# A nanobody against a Terriglobia plasmid stabilization protein

The target is a plasmid stabilization system protein from Terriglobia, possibly a single domain of it, and the binder is a nanobody.

Target sequence: MKIEFLPRAEGDIIRQFRYYLVEQEAPMTAMRFREAVIESVKHLQPHPPIGSLFPGSIPGLRSWPVKGFEMIRIYYFEAPGCLRVVRVLHGKREVRRILKWEE

Starting nanobody: QVQLQESGGGLVQAGGSLRLSCAASGSDQRPFAMGWYRQAPGKQREFVAISHEDDPKLAGSVKGRFTISRDNAKNTVYLQMNSLEPEDTAVYYCNVVFILAEYWGQGTQVTVSA

A model of the two together, with the target as the first chain:
């Protein structure tokens, strides 16, 4: 099964990485965060349905916490032969707004 | 297949300078971060510097003495090391980071004699 990060998900990772690197002046945390995202997605790869269904306008969308950064969640869905990461977002109050219209 | 070419290490007297370089080839994508770590004998590998979108960060122990810069057209990162002290003696490793992968150089010895 392939892993695919959509452009918005890549941007989410970069923005959170920059937050740790620049705003928190924590380069080791920034590197650990990227690593944790990759490890978490690889954990989902053999068993995509283990993530919680996220109710909204995208059918089959699931979420899974980033290991070690559990306030940050990976939003993804399963496509034939592929796990597609749609977003990687912190907090829950903005997620419904952001995901409802990203088309 | 990404390949890293490291250079610039060697032996220098305290107070001297060296410039390390690391060029990444074999990818059409630009690395989103490039940096340097070092490991002295008997110690754990420690962070030295990282460059992300031309935004440098350095470890506190080298701030003011080292600078990091990046040539994005060549996917090359540089570490300019000034005012070197014997405590800077270590193997310096280039680290190149893409979203899905990271790569490490073979290491470059830097030795600073008193």
């Amino acid at each position: 099964m392939k892993i695919e990060f959509l452009p918005r998900a890549e941007g989410d990772i970069i923005r959170q990485f920059r937050y740790y690197l620049v705003e928190q002046e924590a380069p080791m945390t920034a590197m650990r965060f990227r690593e944790a995202v990759i490890e978490s997605v690889k954990h989902l790869q053999p068993h995509p349905p283990i993530g919680s269904l996220f109710p909204g306008s995208i059918p089959g969308l699931r979420s899974w916490p980033v290991k070690g950064f559990e306030m940050i969640r990976i939003y993804y869905f399963e496509a034939p032969g592929c796990l597609r990461v749609v977003r990687v977002l912190h907090g829950k109050r903005e997620v419904r707004r952001i995901l409802k219209w990203e088309e | 297949q990404v390949q890293l070419q490291e250079s610039g290490g060697g032996l220098v007297q305290a107070g001297g300078s060296l410039r390390l370089s690391c060029a990444a080839s074999g990818s059409d994508q630009r690395p989103f971060a490039m940096g340097w770590y070092r490991q002295a004998p008997g110690k754990q590998r420690e962070f030295v510097a990282i460059s992300h979108e031309d935004d440098p960060k350095l470890a506190g122990s080298v701030k003011g003495r080292f600078t990091i810069s990046r040539d994005n057209a060549k996917n090359t990162v540089y570490l300019q090391m000034n005012s070197l002290e014997p405590e800077d003696t270590a193997v310096y490793y280039c680290n190149v980071v893409f979203i899905l992968a990271e790569y490490w150089g073979q290491g470059t010895q830097v030795t600073v004699s008193a």

Residues are numbered sequentially along each chain, without an antibody numbering scheme. All structures and binding effects here are computed predictions, not experimental measurements.

In the starting design, Phe32 of CDR1 rests on the target's Ile14, Phe17 and Arg34. CDR2 covers target Phe17, Arg18 and Leu21, while framework residues meet target Pro27 and Met28. CDR3 makes backbone hydrogen bonds to target Arg34 and reaches Phe5 on a strand. Each mutant carries one or more swaps in the nanobody and is compared with the reference, the best design so far.

## CDR1 and the CDR3 tip

The first mutant has alanine in place of Phe32, and the predicted binding call is weakened relative to the starting design. The ring lies against target Ile14, Phe17 and Arg34; without it, the model cannot place the binder reliably. A methyl group is probably too small to cover this largely nonpolar patch.

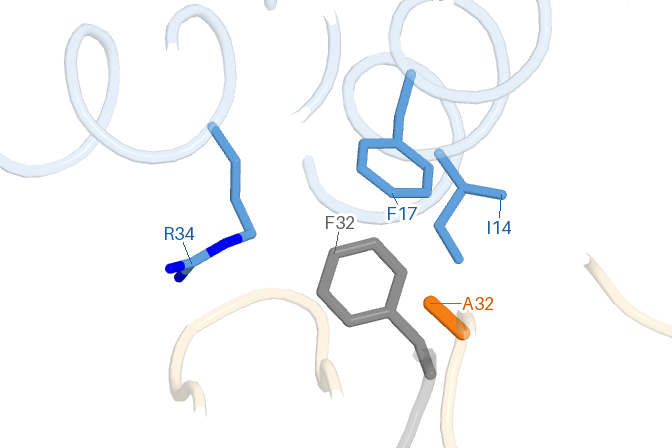
Alanine in place of Phe32 near target Ile14, Phe17 and Arg34, with the old side chain gray, the new one orange and target residues blue. Dashes in these pictures mark polar contacts in a single prediction; the text follows the consensus of the predictions, so the two can differ.

The binder bearing isoleucine in place of Leu100 and aspartate in place of Ala101 is predicted to outperform the reference, and replaces it. Leu100 touches target Phe5, whereas Ile100 also reaches Ile3. Position 101 only grazes target Arg34 either way. Elsewhere, Ile99 gains target Glu10 and Val97 loses target Met31. Broader nonpolar contact with the strand may help, though neither swap is tested alone.

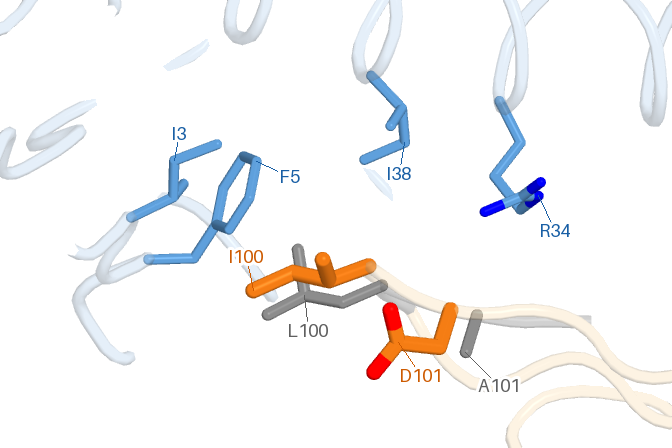
Isoleucine in place of Leu100 and aspartate in place of Ala101, with target Ile3, Phe5, Arg34 and Ile38.

For leucine in place of Ile99, the computed verdict is a roughly equivalent binder. The side chain trades target Phe5 for Ile13, keeping Glu10 and the backbone hydrogen bond to Arg34. Either isomer appears to fit, and the reference keeps isoleucine.

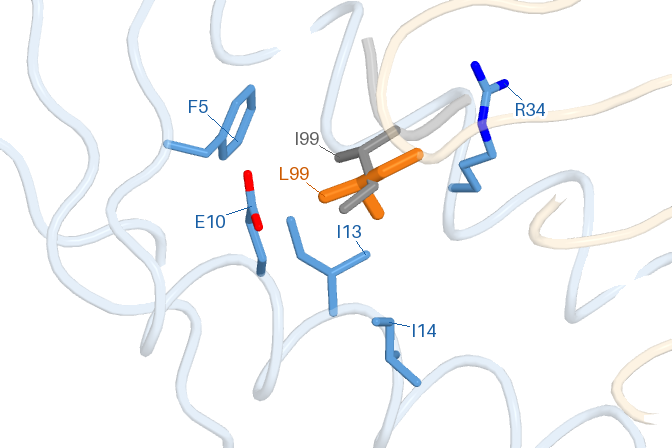
Leucine in place of Ile99, with target Phe5, Glu10, Ile13 and Arg34.

## Across the three loops

When valine in place of Ile50, tryptophan in place of His52, asparagine in place of Asp55 and threonine in place of Ile99 are introduced, the predicted complex is far weaker. In the reference, Ile50 and His52 flank target Leu21, Asp55 forms a salt bridge with target Arg18, and Ile99 meets target Phe5 and Glu10. The mutant has no dependable placement, so lost charge, added bulk and reduced nonpolar surface all remain possible causes.

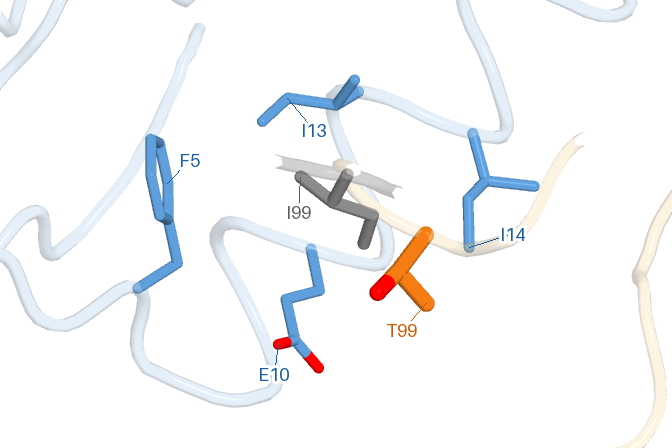
Threonine in place of Ile99, with target Phe5, Glu10, Ile13 and Ile14.

With valine in place of Phe32, serine in place of Ile50, aspartate in place of Lys57 and leucine in place of Ile99, the predicted call is greatly weakened binding. The model settles on no clear arrangement. Leu99 is tolerated alone, so suspicion falls on the others, which shrink side chains lying on target Phe17, Leu21 and Met31.

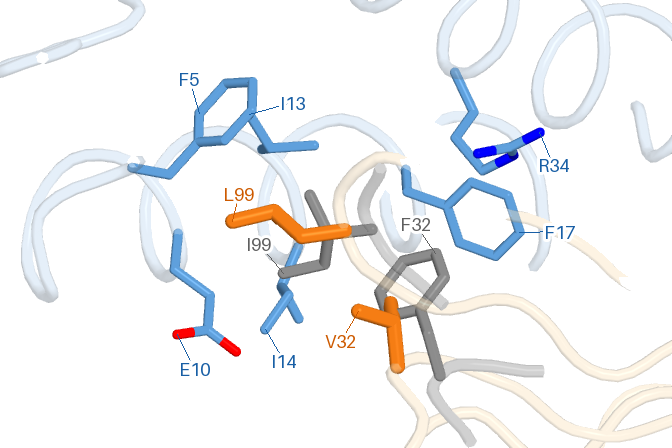
Leucine in place of Ile99 and valine in place of Phe32, with target Phe5, Ile13, Ile14 and Phe17.

The binder bearing tyrosine in place of Phe32, arginine in place of Lys57, leucine in place of Val97 and tryptophan in place of Phe98 is predicted to underperform the reference. The original residues meet target Ile14, Phe17, Leu21 and Arg34, but the mutant's position is too uncertain to trace contacts. Every swap adds bulk, so crowding is plausible.

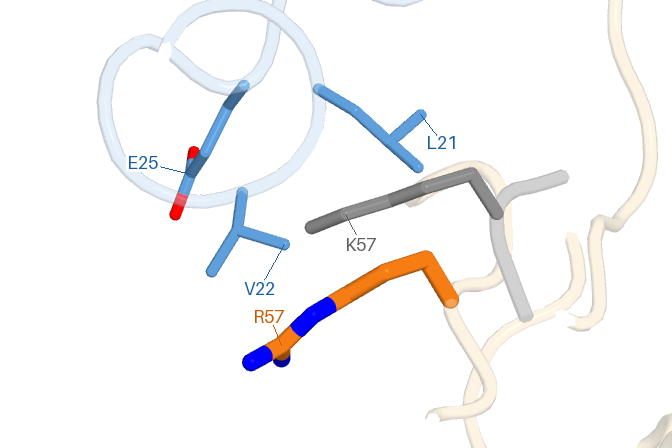
Arginine in place of Lys57, with target Leu21, Val22 and Glu25.

## CDR2 around target Arg18 and Leu21

For alanine in place of Lys57, the predicted verdict is a comparable binder, and the reference stands. Alanine still touches target Leu21 and adds Pro27, while the binder's Asp55 gains target Val22. The long, charged side chain seems dispensable.

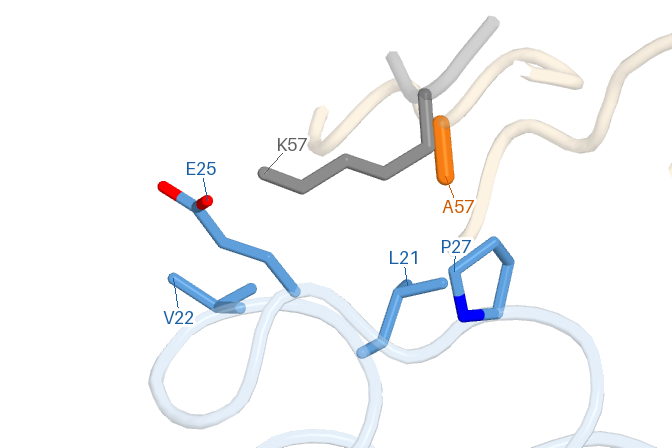
Alanine in place of Lys57, with target Leu21, Val22, Glu25 and Pro27.

When tyrosine is introduced in place of Asp55, the modelled complex is tighter, and this mutant becomes the reference. The salt bridge to target Arg18 gives way to a ring lying on Leu21 and Val22, and the binder's His52 gains a hydrogen bond to Arg18. Covering nonpolar helix surface appears to be worth more here than the charge pair.

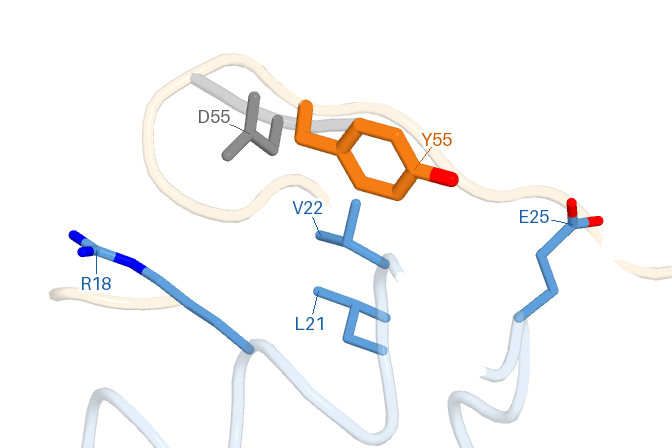
Tyrosine in place of Asp55, with target Arg18, Leu21, Val22 and Glu25.

With phenylalanine in place of His52, the predicted call is improved binding, and the swap is carried forward. Phenylalanine gives up the hydrogen bond to target Arg18 but stays against Phe17, Arg18 and Leu21 and extends to Ile14. A nonpolar ring likely suits these hydrocarbon surfaces better than the polar imidazole.

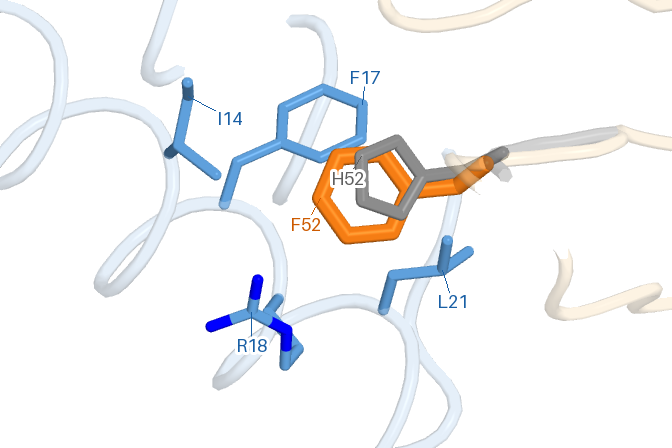
Phenylalanine in place of His52, with target Ile14, Phe17, Arg18 and Leu21.

The binder bearing glycine in place of Lys57 is predicted to perform much like the reference, which stays. In this reference the lysine lies on target Leu21 and forms a salt bridge with Glu25; glycine merely brushes Leu21 and Pro27. Neighboring CDR2 residues lose some contact with target Leu21 and Ile14, while Ile100 picks up target Ile3. The salt bridge apparently contributes little.

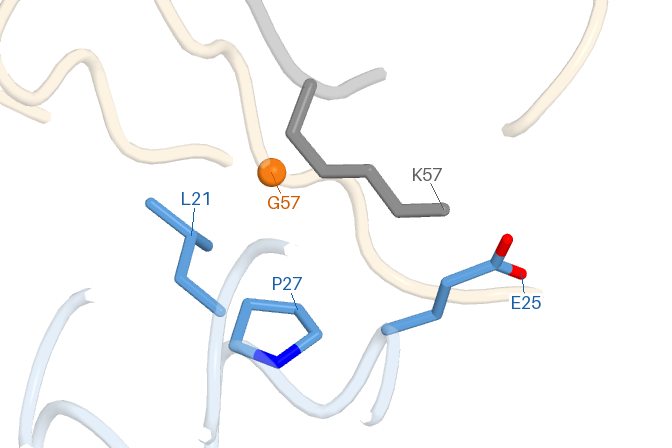
Glycine in place of Lys57, with target Leu21, Glu25 and Pro27.

## The helical face, the strand and the rim

For valine in place of Ile50, alanine in place of Phe52, arginine in place of Lys57 and tryptophan in place of Ile100, the computed verdict is a severely impaired binder. Val50 and Arg57 keep target Leu21, but Ala52 loses target Ile14 and Arg18, and salt bridges to target Glu25 and Arg34 disappear. Trp100 spreads beyond target Phe5 to Ile3 and Ile38. Losing the ring at 52 may outweigh that extra coverage, though the effects cannot be separated.

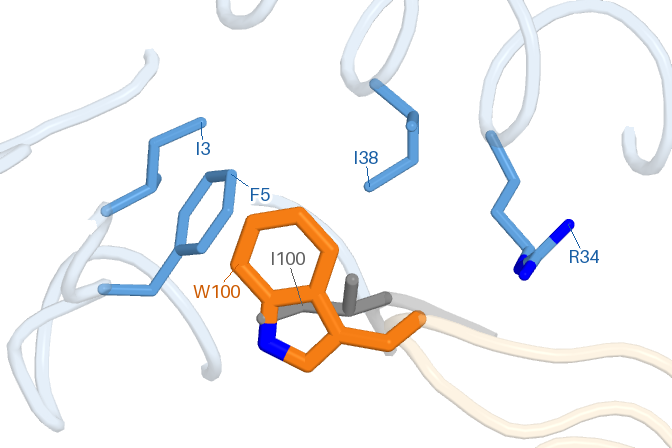
Tryptophan in place of Ile100, with target Ile3, Phe5, Arg34 and Ile38.

When threonine is introduced in place of Asp28, the predicted complex is essentially no different. Neither residue makes lasting contact with the target from this CDR1 position, and the reference keeps aspartate.

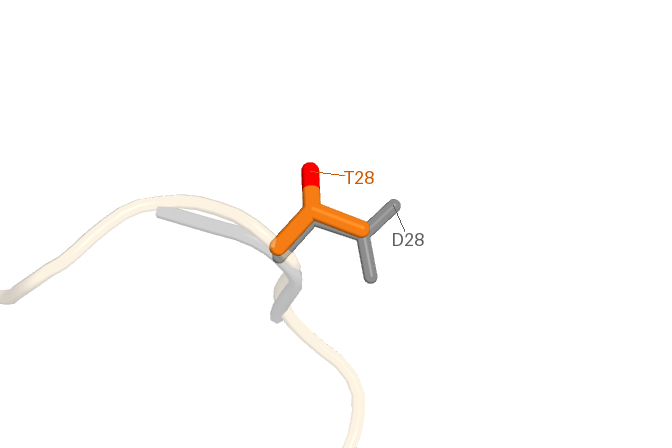
Threonine in place of Asp28, with no target residue near enough to draw.

With glutamine in place of Glu53, glycine in place of Lys57, leucine in place of Ile99 and serine in place of Glu102, the predicted call is improved binding, and all four swaps are kept. Gln53 turns a salt bridge with target Arg18 into a hydrogen bond, Gly57 drops the bridge to target Glu25, and Leu99 adds target Ile13. Ser102 gives up a bridge to target Arg34 but also removes a negative charge beside target Glu35. Since Gly57 and Leu99 each change little alone, relief of that repulsion or the glutamine may matter, but neither is isolated.

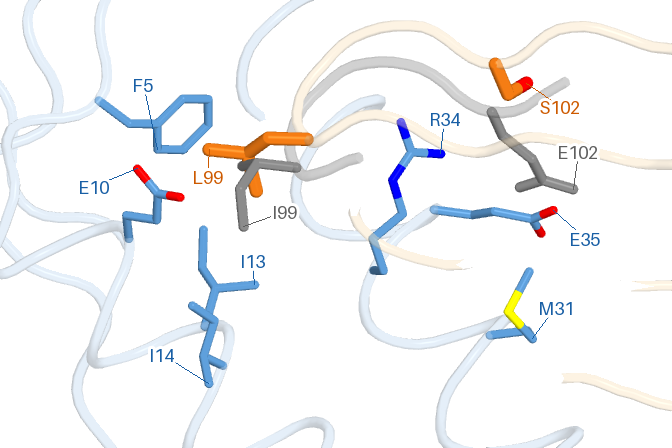
Leucine in place of Ile99 and serine in place of Glu102, with target Phe5, Ile13, Arg34 and Glu35.

## Around target Met31 and the loop edges

The binder bearing alanine in place of Pro56, asparagine in place of Leu58, phenylalanine in place of Asn95 and threonine in place of Ser102 is predicted to underperform the reference. Positions 56 and 58 lose their light touches on target Leu21 and Pro27. Phe95 settles on target Met31, and Thr102 forms a hydrogen bond to target Arg34. However, Ile50 loses Met31 and framework Phe47 loses target Met28, so the new ring may displace existing contacts.

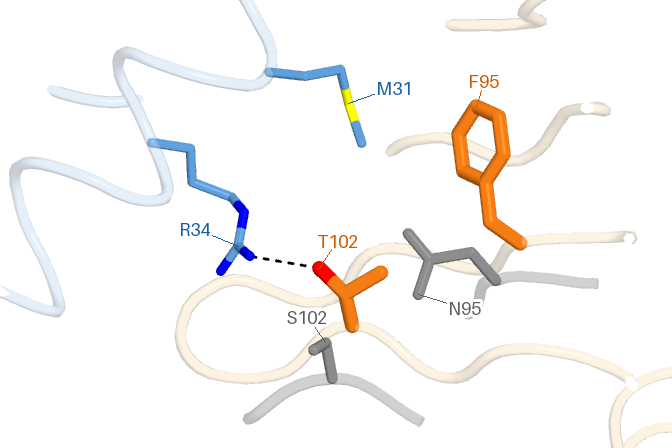
Threonine in place of Ser102 and phenylalanine in place of Asn95, with target Met31 and Arg34.

For methionine in place of Phe52 and phenylalanine in place of Asn95, the predicted verdict is a much poorer binder. Met52 retains target Phe17 and Arg18 but loses Ile14 and Leu21, suggesting that a flexible chain covers this patch less well than a ring. Phe95 again presses on target Met31, which asparagine only skims, and may share the responsibility.

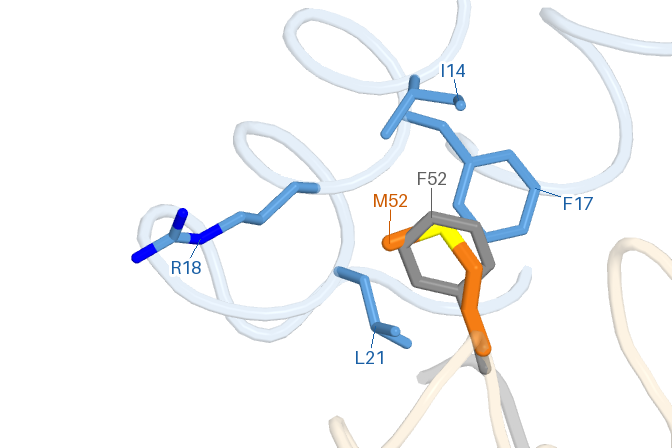
Methionine in place of Phe52, with target Ile14, Phe17, Arg18 and Leu21.

When tyrosine is introduced in place of Leu58, the modelled complex is about as tight as before, and the reference stands. Both residues only graze target Pro27, so the ring seems to find little to cover.

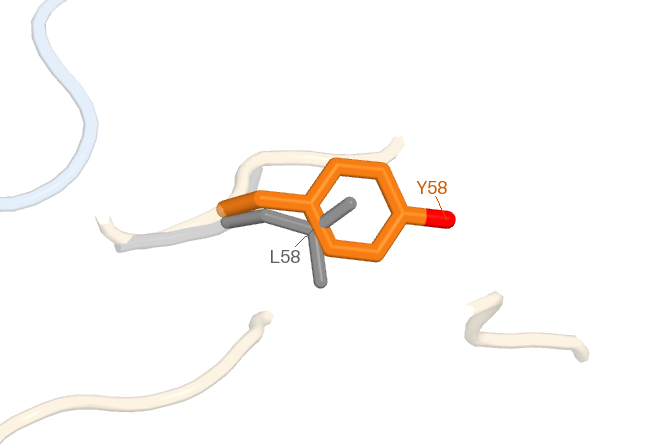
Tyrosine in place of Leu58, with no target residue near enough to draw.

With isoleucine in place of Pro31 and serine in place of Ala33, the predicted call is improved binding, and this mutant becomes the reference. Neither position steadily touches the target before or after, so direct contacts do not explain the gain. Phe47 gains target Met31 and Ile100 gains target Ile38, perhaps because an altered CDR1 seats the binder differently.

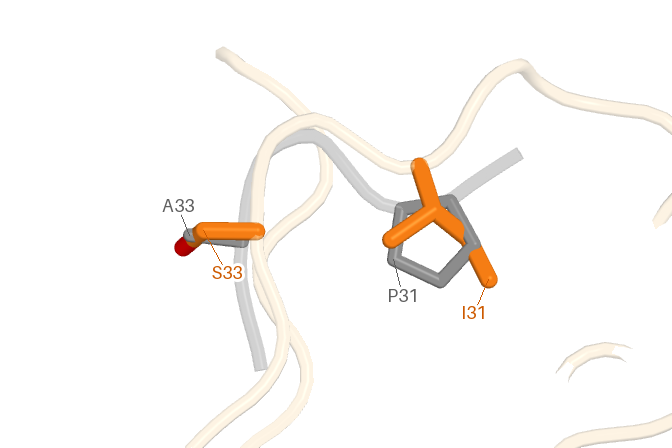
Isoleucine in place of Pro31 and serine in place of Ala33, with no target residue near enough to draw.

The binder bearing isoleucine in place of Gln53, alanine in place of Pro56, valine in place of Leu58 and leucine in place of Ile100 is predicted to fall far short of the reference. Ile53 trades the hydrogen bond to target Arg18 for contact with Ile14, and positions 56 and 58 drift off the target. Leu100 keeps target Phe5 but loses Ile3 and Ile38, while Phe47 and Ile50 lose target Met31. These losses plausibly outweigh a new salt bridge from Asp54 to target Arg18.

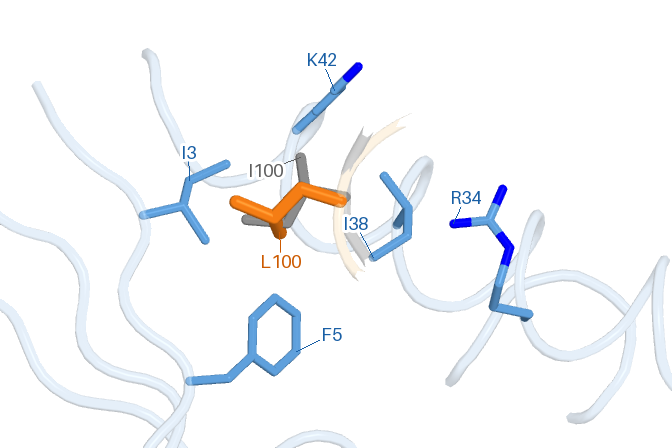
Leucine in place of Ile100, with target Ile3, Phe5, Ile38 and Lys42.

## What this target wants

The best design is the mutant that introduces Ile31 and Ser33, and it also carries Phe52, Gln53, Tyr55, Gly57, Leu99, Ile100, Asp101 and Ser102. It is predicted to bind far better than the start, with a confidently modelled interface.

Final nanobody: QVQLQESGGGLVQAGGSLRLSCAASGSDQRIFSMGWYRQAPGKQREFVAISFQDYPGLAGSVKGRFTISRDNAKNTVYLQMNSLEPEDTAVYYCNVVFLIDSYWGQGTQVTVSA

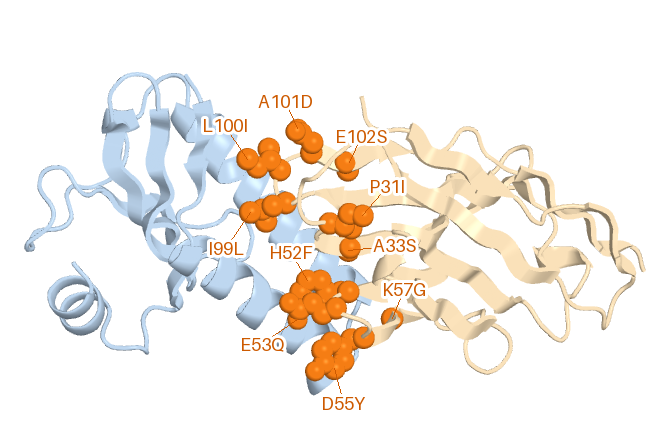
The final complex, with the target pale blue, the binder pale orange and side chains that differ from the start as orange spheres.

The predictions favor aromatic cover over the target's helical face: Phe32 and Phe52 around target Phe17, and Tyr55 against target Arg18 and Val22. Nonpolar Phe47 and Ile50 cover target Met31. In CDR3, leucine or isoleucine suits position 99, whose backbone bonds to target Arg34, and Ile100 spans target Ile3, Phe5 and Ile38. Gln53 and Arg30 supply polar contacts to target Arg18 and Glu10, respectively.

Several salt bridges appear expendable, and positions 28, 57 and 58 tolerate the single swaps tried. The predictions argue against shrinking Phe32. On the less direct evidence of combined swaps, they also disfavor replacing Phe52, putting a bulky ring at 95, returning to leucine at 100, or keeping an acid at 102 beside target Glu35.